# A nanobody against a Pseudoroseomonas monooxygenase

Let's begin with the starting design, a nanobody of 122 residues, and how it sits on its target, an antibiotic biosynthesis monooxygenase from Pseudoroseomonas. For now it has no settled place there: the model cannot position it with confidence. All the structures here are computed, and each effect on binding is a judgment drawn from a model's view of the interface, with no measurement behind it.

The target, possibly one domain of the full protein: MLHVIAEFTARPGQEEALRQALEEVLAPTRAEDGCHEYTLLGDAARPGHLILRETWRDDAALDAHFGQPHMKRLIARFDALLAAPPAIHRLRELG

The starting nanobody: QVQLQESGGGLVQAGGSLRLSCAASGTRFLFNAMGWYRQAPGKERELVASIRNNGNTNYADSVKGRFTISRDNAKNTVYLQMNSLKPEDTAVYYCAVGFAFGRFRPENALYWGQGTQVTVSS

Modelled complex:
């Protein structure tokens, strides 16, 4: 199992738009082969800081995810929505 | 609109050098990785070299020690210095931008350049 934490920081004034854009990919991503978890979380201390908590079967499933049309459409919007590039962490369970 | 413009291709004798450039426009910043792929006639498009925002590089085994990828973030430009060229390096070279979270693969590319021909004569 591959675990992922993806962090997004909205541009000022784009917080709700970023939330909606991320929400739009939840259902199609959860339907992908090899997606086991795809959960959007809000940082309670920083309203424009959003996090996706993800679990994938393997690296190949995650690689295929980035090629999906819904993901390409989302990523194309990042210049307008994000203050900085996303931070994406690929993780293994240790405990 | 994000656009990628390759330059620097051409005809060169074996043992020679070329420097490819790929300038990106239409974006405030590039995501994760930029790189070069190549496609020879009758073959699949293959990764040549990639460079991430943090400067980490990756090379195909067939080009290690001969090719060097670099980037100039101020110009939104990536470069491929190709030394000791061989006839086997003959291909169309494509610049790509990927949101790579692991391997940098053609199906994960967000944007592609138009390609530039590199021909290495024996």
């Amino acid at each position: 199992m591959l675990h992922v934490i993806a962090e997004f920081t909205a541009r000022p004034g784009q917080e709700e738009a970023l939330r909606q854009a991320l929400e739009e990919v939840l259902a199609p991503t959860r339907a992908e082969d090899g997606c086991h978890e795809y959960t959007l979380l809000g940082d309670a201390a920083r309203p424009g800081h959003l996090i996706l908590r993800e679990t994938w079967r393997d690296d190949a499933a995650l690689d295929a995810h980035f090629g999906q049309p819904h993901m390409k459409r989302l990523i194309a919007r990042f210049d307008a929505l994000l203050a900085a590039p996303p931070a994406i962490h690929r993780l293994r369970e240790l405990g | 609109q994000v656009q990628l413009q390759e330059s620097g291709g051409g005809l060169v004798q074996a043992g020679g050098s070329l420097r490819l450039s790929c300038a990106a426009s239409g974006t405030r910043f590039l995501f994760n990785a930029m790189g070069w792929y190549r496609q020879a006639p009758g073959k699949e498009r293959e990764l040549v070299a990639s460079i991430r925002n943090n400067g980490n590089t990756n090379y195909a085994d067939s080009v290690k020690g001969r090719f060097t990828i670099s980037r100039d973030n101020a110009k939104n430009t990536v470069y491929l210095q190709m030394n000791s060229l061989k006839p086997e390096d003959t291909a169309v070279y494509y610049c790509a931008v990927g949101f790579a979270f692991g391997r940098f693969r053609p199906e994960n590319a967000l944007y592609w350049g138009q390609g530039t021909q590199v021909t290495v004569s024996s």

Residues are numbered sequentially along each chain, without an antibody numbering scheme. Every mutation is in the binder, and each variant is built on and compared with the working design, meaning the best one so far.

## Across the binder's loops

We start in CDR2 with N58K, and predicted binding is unchanged. The longer, positively charged lysine finds no consistent partner on the target, so we keep the starting design.

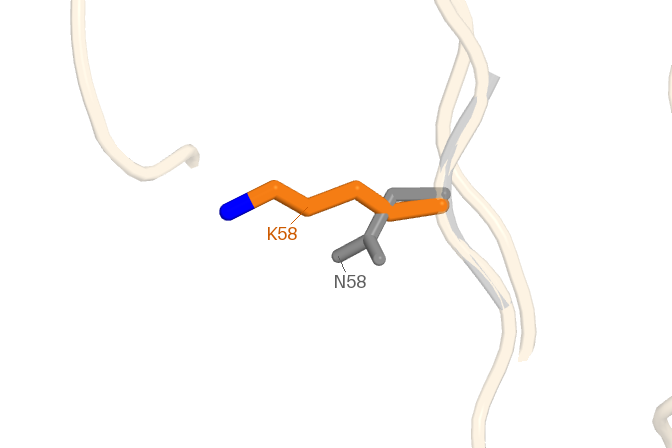
N58K with the old binder laid onto the new pose, the old side chain gray and the new one orange; target residues, blue in these close-ups, are too distant to be drawn here. These views use one predicted model apiece and draw its polar contacts as dashes; the text counts only contacts that most of the models share.

Next come F29G in CDR1 with R105G and E107S in CDR3, a set predicted to weaken binding. There is no reliable pose before or after, so contacts cannot tell us why. In general, glycines make loops more flexible and offer little surface to pack with, which may be the cost here.

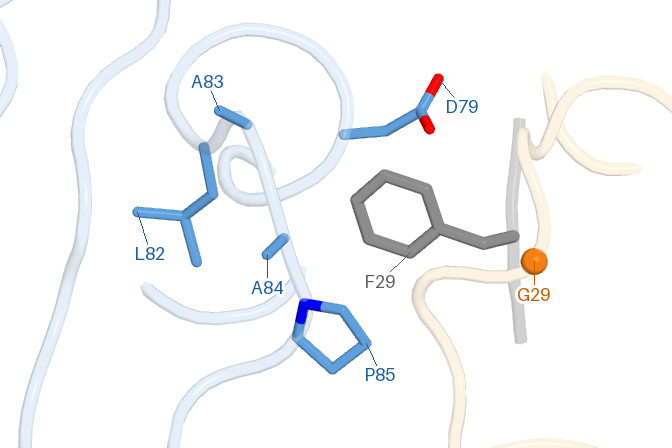
F29G, shown with target residues D79, L82, A83, A84 and P85.

R105N, on its own, is predicted to be neutral. The asparagine makes no lasting contact with the target, and we leave it behind. Since the starting design has no settled position, this says little about what arginine might do in a binder that has one.

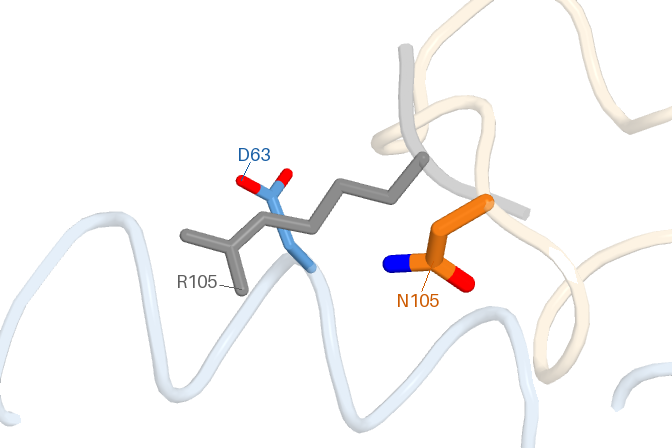
R105N, shown with target residue D63.

Now take A109V in CDR3. Predicted binding is greatly improved, and this becomes the working design. We now have a pose to read, in which V109 makes a backbone hydrogen bond to K72, on a target helix. Alanine has the same backbone atoms, so that bond alone does not explain the gain. Perhaps the branched valine steadies CDR3 in a shape that suits the target.

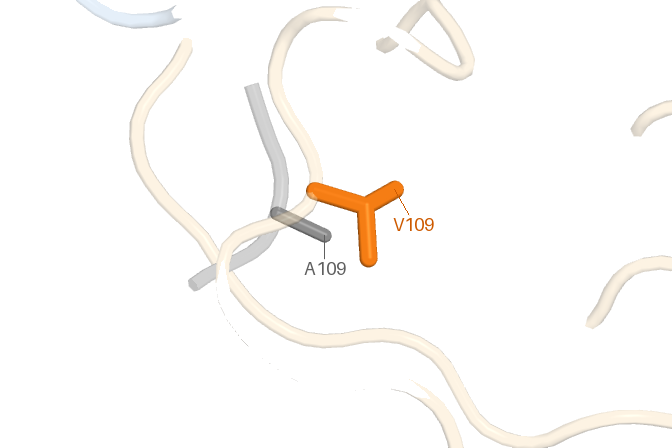
A109V, with no target residue near enough to be drawn.

## CDR1 and CDR3 along the target's helices

On that background, F29L, G102A and R103S together are predicted to strengthen binding, and all are carried forward. In CDR1, F29 lies against target F78, D79, L82, A84 and P85, whereas the leucine only grazes D79. In CDR3, G102's backbone hydrogen bond to target D63 gives way to alanine packing against target F66. And where R103 hardly reaches D63, the short serine hydrogen-bonds to it through both backbone and side chain.

The neighbors shift too. Binder F99 gains contact with target F78, P86 and I88. Binder R28 loses a salt bridge to target D79, and binder F101 loses its packing on target L62 and its backbone bond to D63. The net gain may come from CDR3 seating better, but we cannot assign it to one mutation.

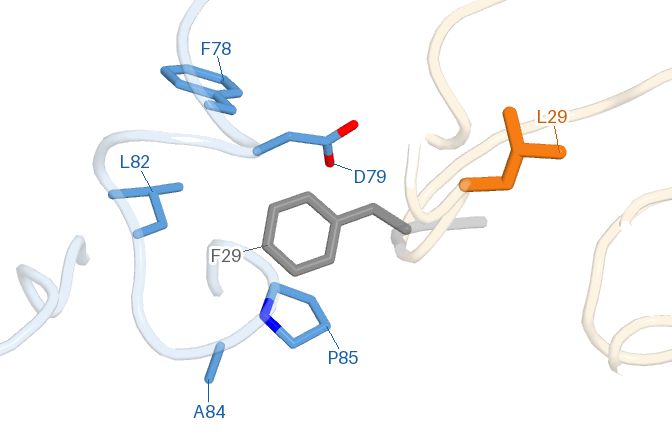
F29L, shown with target residues F78, D79, L82, A84 and P85.

With S103G, predicted binding is reduced. Glycine keeps the backbone hydrogen bond to target D63 but loses the one from the serine hydroxyl. Because this is a single mutation, we can reasonably infer that the serine side chain is useful, through its bond to the carboxylate and perhaps by keeping the loop stiffer. S103 stays.

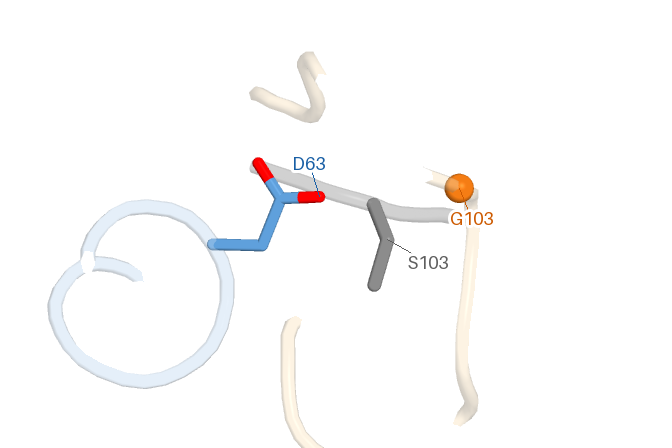
S103G beside target residue D63, with the old binder laid onto the new pose.

The combination of R28F, F99L and F101L is predicted to be strongly deleterious, and the model can no longer place the binder reliably. Consider what these residues do in the working design. R28, despite lying near the like-charged target R11, rests on target D79 and hydrogen-bonds to it and to the backbone of target L82. F99 fills a hydrophobic patch made of target F66, I75, F78, P86 and I88. F101 lies against target I88 and makes a backbone bond to target R90. Leucines may be too small to replace those rings, and phenylalanine lacks arginine's polar tip; any of these changes could contribute.

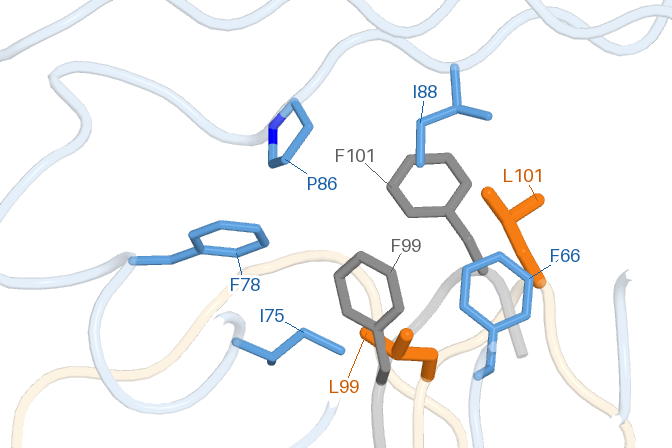
F99L and F101L, shown with target residues F66, I75, F78, P86 and I88.

L29F, L30I and A102G, taken together, are predicted to weaken binding greatly. The restored F29 covers more target than the leucine does, reaching F78, D79 and A84. But I30 loses the light touch that L30 has on target P85, and G102 gives up the packing against target F66, only brushing D63. These modest changes do not readily account for so large a drop. We do see that more contact at one position need not make a better design.

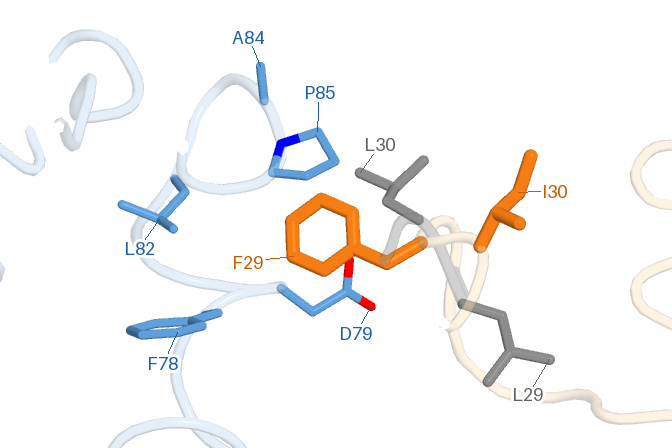
L29F and L30I, shown with target residues F78, D79, L82, A84 and P85.

Within CDR3, we try F99T, L110F and Y111N. Predicted binding is sharply reduced, and no dependable pose remains. Before the change, F99 occupies the hydrophobic patch, L110 leans on target K72 and I75, and Y111 just reaches target A76. A small, polar threonine seems a poor substitute for the ring at 99, though the bulkier residue at 110 or the lost tyrosine could also matter.

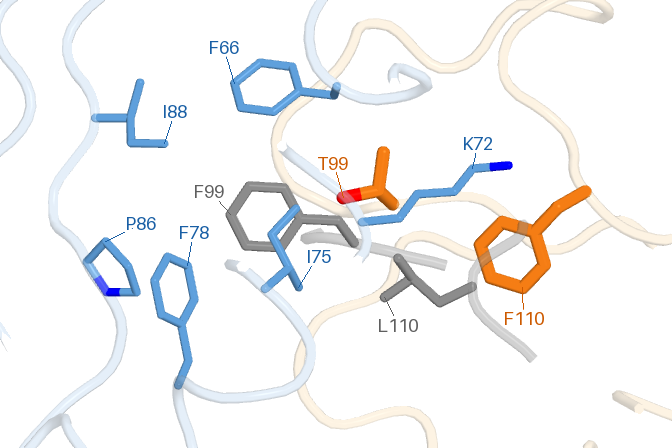
F99T and L110F, shown with target residues F66, K72, I75, F78, P86 and I88.

## The edges of CDR1 and CDR3

N32Y with A33S, both in CDR1, is predicted to be neutral. Neither original residue has a persistent target contact, nor does the new serine, but the tyrosine reaches out and hydrogen-bonds to the backbone of target I75. Binder R28 regains its salt bridge to target D79, binder F31 gains packing against D79 and target L82, and binder L110 comes away from I75. The gains and losses may cancel, and the pair is set aside.

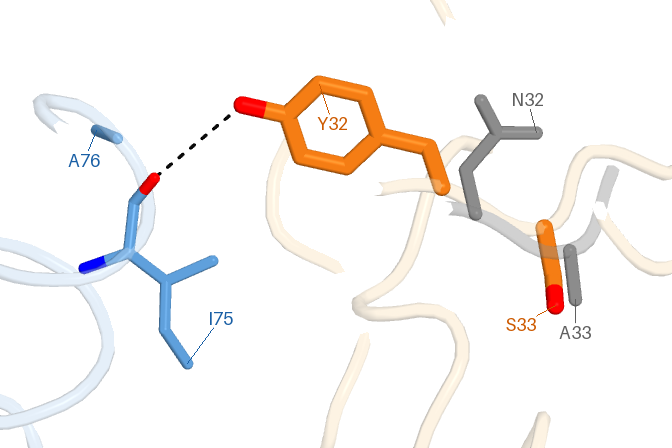
N32Y and A33S, shown with target residues I75 and A76.

Now pair N32Y with G98V, in CDR3. This variant is predicted to be beneficial and becomes the working design. Y32 only skims target I75, and position 98 has no regular target contact as either glycine or valine. Binder R28, F31 and L110 change just as they do in the previous variant, so the contacts do not explain the different outcome. Valine may brace CDR3, or A33S may have been offsetting a benefit of the tyrosine. We carry both mutations forward without being able to divide the credit.

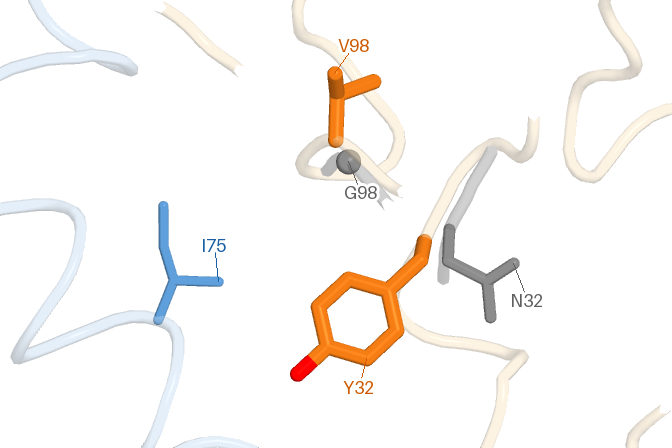
N32Y and G98V, shown with target residue I75.

For F99L with N108F, predicted binding is heavily reduced, and the binder's position becomes uncertain again. The leucine shrinks the side chain that spans the target's hydrophobic patch. The phenylalanine replaces an asparagine that hydrogen-bonds to target D63 and the backbone of target G67, a job a nonpolar ring cannot do. Either change could be responsible.

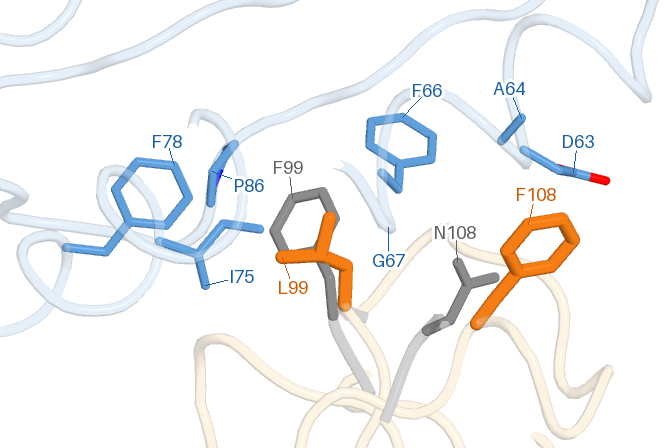
F99L and N108F, shown with target residues D63, A64, F66, G67, I75, F78 and P86.

## Around binder positions 28 and 31

F31Y leaves predicted binding unchanged. In the working design, F31 lies across the place where a target helix runs into a loop, touching F78, D79, L82, A84, P85 and P86. Tyrosine keeps most of this but loses A84 and P86. The added hydroxyl appears to be tolerated without offering anything, so F31 stays.

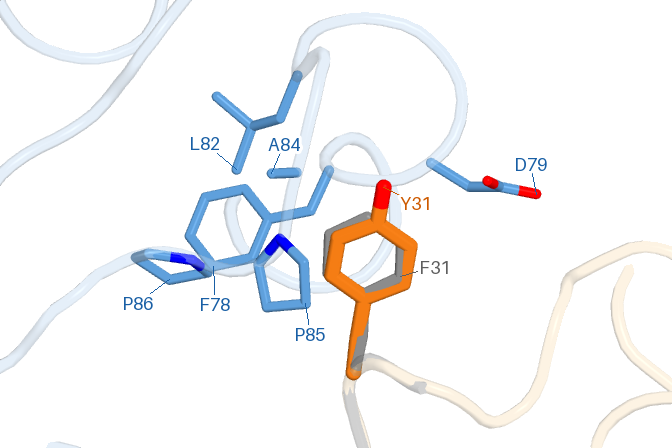
F31Y, shown with target residues F78, D79, L82, A84, P85 and P86.

Together, F31L and A102G are predicted to be deleterious. Leucine holds on to target F78, D79 and P85 but lets go of L82, A84 and P86. Glycine at 102 merely brushes target D63 and F66, where alanine sits firmly against F66. Binder R28 also trades the bond from its own backbone to target D79 for bonds to the backbones of target D79 and L82. Packing thins in both loops, and this variant cannot tell us which loss matters.

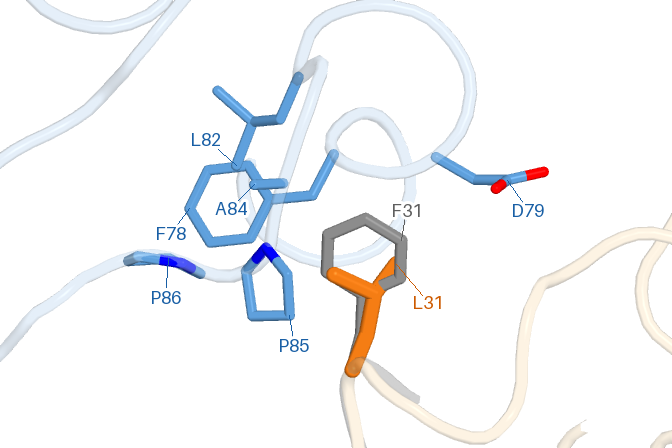
F31L, shown with target residues F78, D79, L82, A84, P85 and P86.

R28Y with V109D is predicted to weaken binding severely, leaving no trustworthy pose. Tyrosine relieves the like-charge pairing with target R11, but it cannot make arginine's salt bridge to target D79. Aspartate might seem a natural neighbor for target K72, yet V109 binds that residue through its backbone, and a charge here could upset whatever shape valine supports. The two effects cannot be separated.

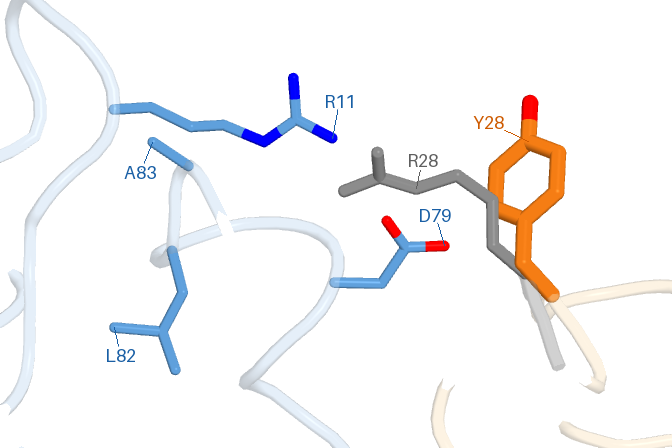
R28Y with target residues R11, D79, L82 and A83, the variant laid onto the earlier design's pose.

Going larger with F31W is predicted to be neutral. Tryptophan covers nearly the same target surface as phenylalanine, losing P86 and adding a hydrogen bond to D79. There seems to be room for the bigger ring but no net reward, and it is not kept.

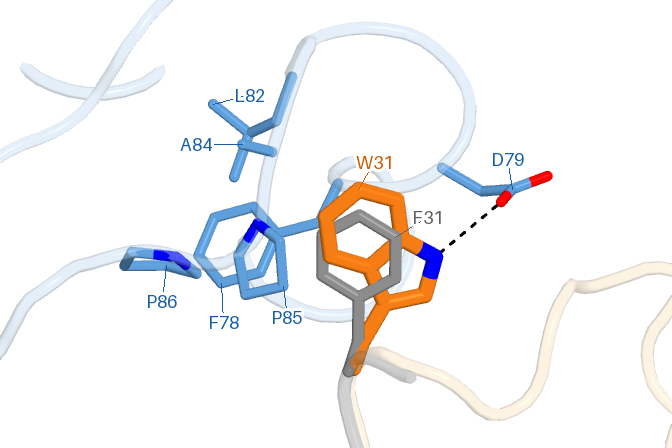
F31W, shown with target residues F78, D79, L82, A84, P85 and P86.

When R28I is combined with L110W, predicted binding is greatly reduced. Isoleucine still rests on target D79, but without the salt bridge or the backbone hydrogen bond. Tryptophan touches target I75 as well as K72, which the leucine already contacts. Meanwhile, binder E107 loses its backbone bond to K72, binder F99 slips off target P86, and binder F31 leaves target A84. The lost charge pair, a bulky ring displacing the loops, or both could explain the drop.

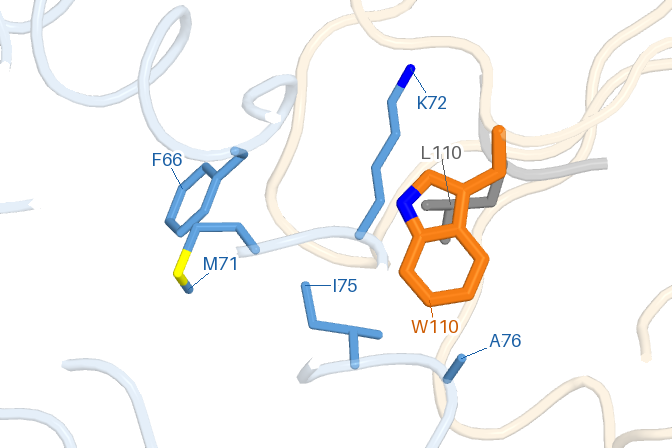
L110W, shown with target residues F66, M71, K72, I75 and A76.

Going smaller with F31T, predicted binding is unchanged, and we keep F31. Of the broad surface under the phenylalanine, threonine touches only target P85, and binder L30 loses its own contact there. Binder R28 gives up its salt bridge but lies against target R11 and hydrogen-bonds to the backbones of target D79 and L82, which may compensate. So the ring at 31 looks dispensable, and smaller size alone is a poor explanation for the variant containing F31L.

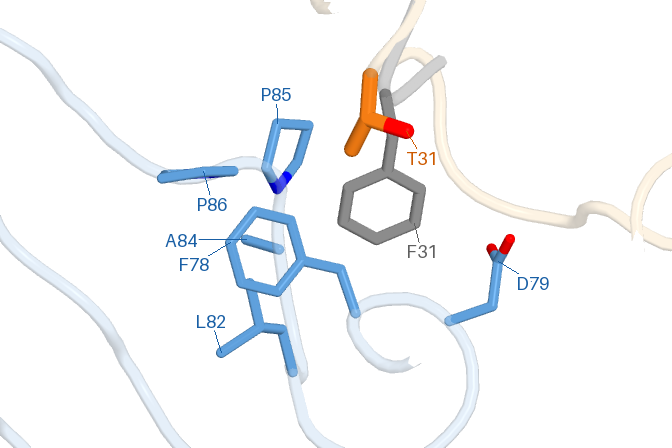
F31T, shown with target residues F78, D79, L82, A84, P85 and P86.

## CDR2 and the middle of CDR3

N53S and N56S in CDR2, along with A102G, are predicted to be neutral, and the working design stands. Neither CDR2 position engages the target consistently, before or after. G102 again has only glancing contact with target D63 and F66. Unless the serines mask a cost, alanine's packing on F66 is not essential, and A102G alone is unlikely to explain the earlier losses in variants that include it.

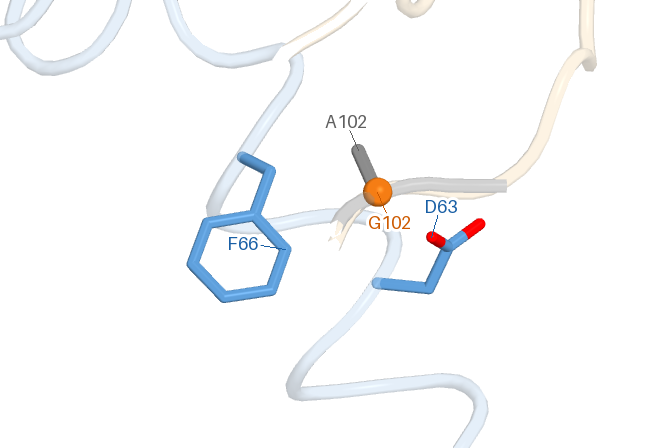
A102G, shown with target residues D63 and F66.

## The interface as a whole

The best design overall carries F29L, N32Y, G98V, G102A, R103S and A109V. Its predicted binding is greatly improved over the start, and its modelled interface is confident.

Its sequence: QVQLQESGGGLVQAGGSLRLSCAASGTRLLFYAMGWYRQAPGKERELVASIRNNGNTNYADSVKGRFTISRDNAKNTVYLQMNSLKPEDTAVYYCAVVFAFASFRPENVLYWGQGTQVTVSS

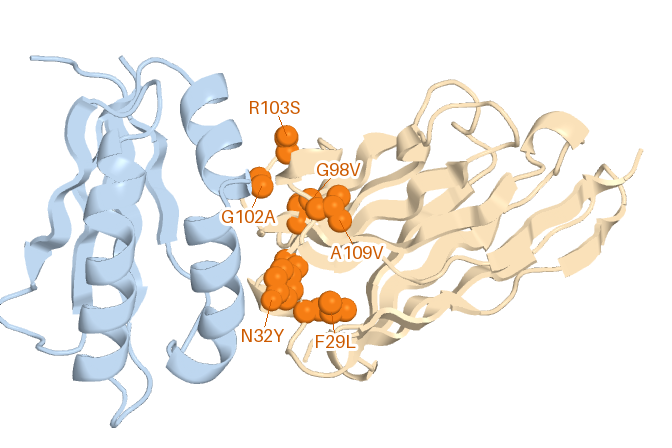
The whole final complex, with the target pale blue, the binder pale orange, and side chains that differ from the start as orange spheres.

So what does this target want? The predictions favor a binder led by CDR3, with aromatic rings on the target's hydrophobic surface: F99 across F66, I75, F78, P86 and I88, and F101 against F66 and I88. Every variant that replaces F99 loses its pose, although each has other mutations too.

Around that core, they favor polar partners for target D63: a serine at binder position 103, supported by N108 and a salt bridge from R105. At target K72, binder E107 and V109 supply backbone hydrogen bonds while L110 packs alongside. Valine at 109 gives the clearest predicted gain from a single mutation, possibly by shaping the loop.

In CDR1, they favor arginine at 28, facing target D79, though its salt bridge is not always needed and it is never replaced alone. Position 31 accepts phenylalanine, tyrosine, tryptophan or threonine, and the CDR2 changes tried make little difference.

The predictions argue against glycine at 103 and, less directly because these changes come in combinations, against smaller residues at 99 and 101, uncharged ones at 28, aspartate at 109, and bulky rings at 108 or 110.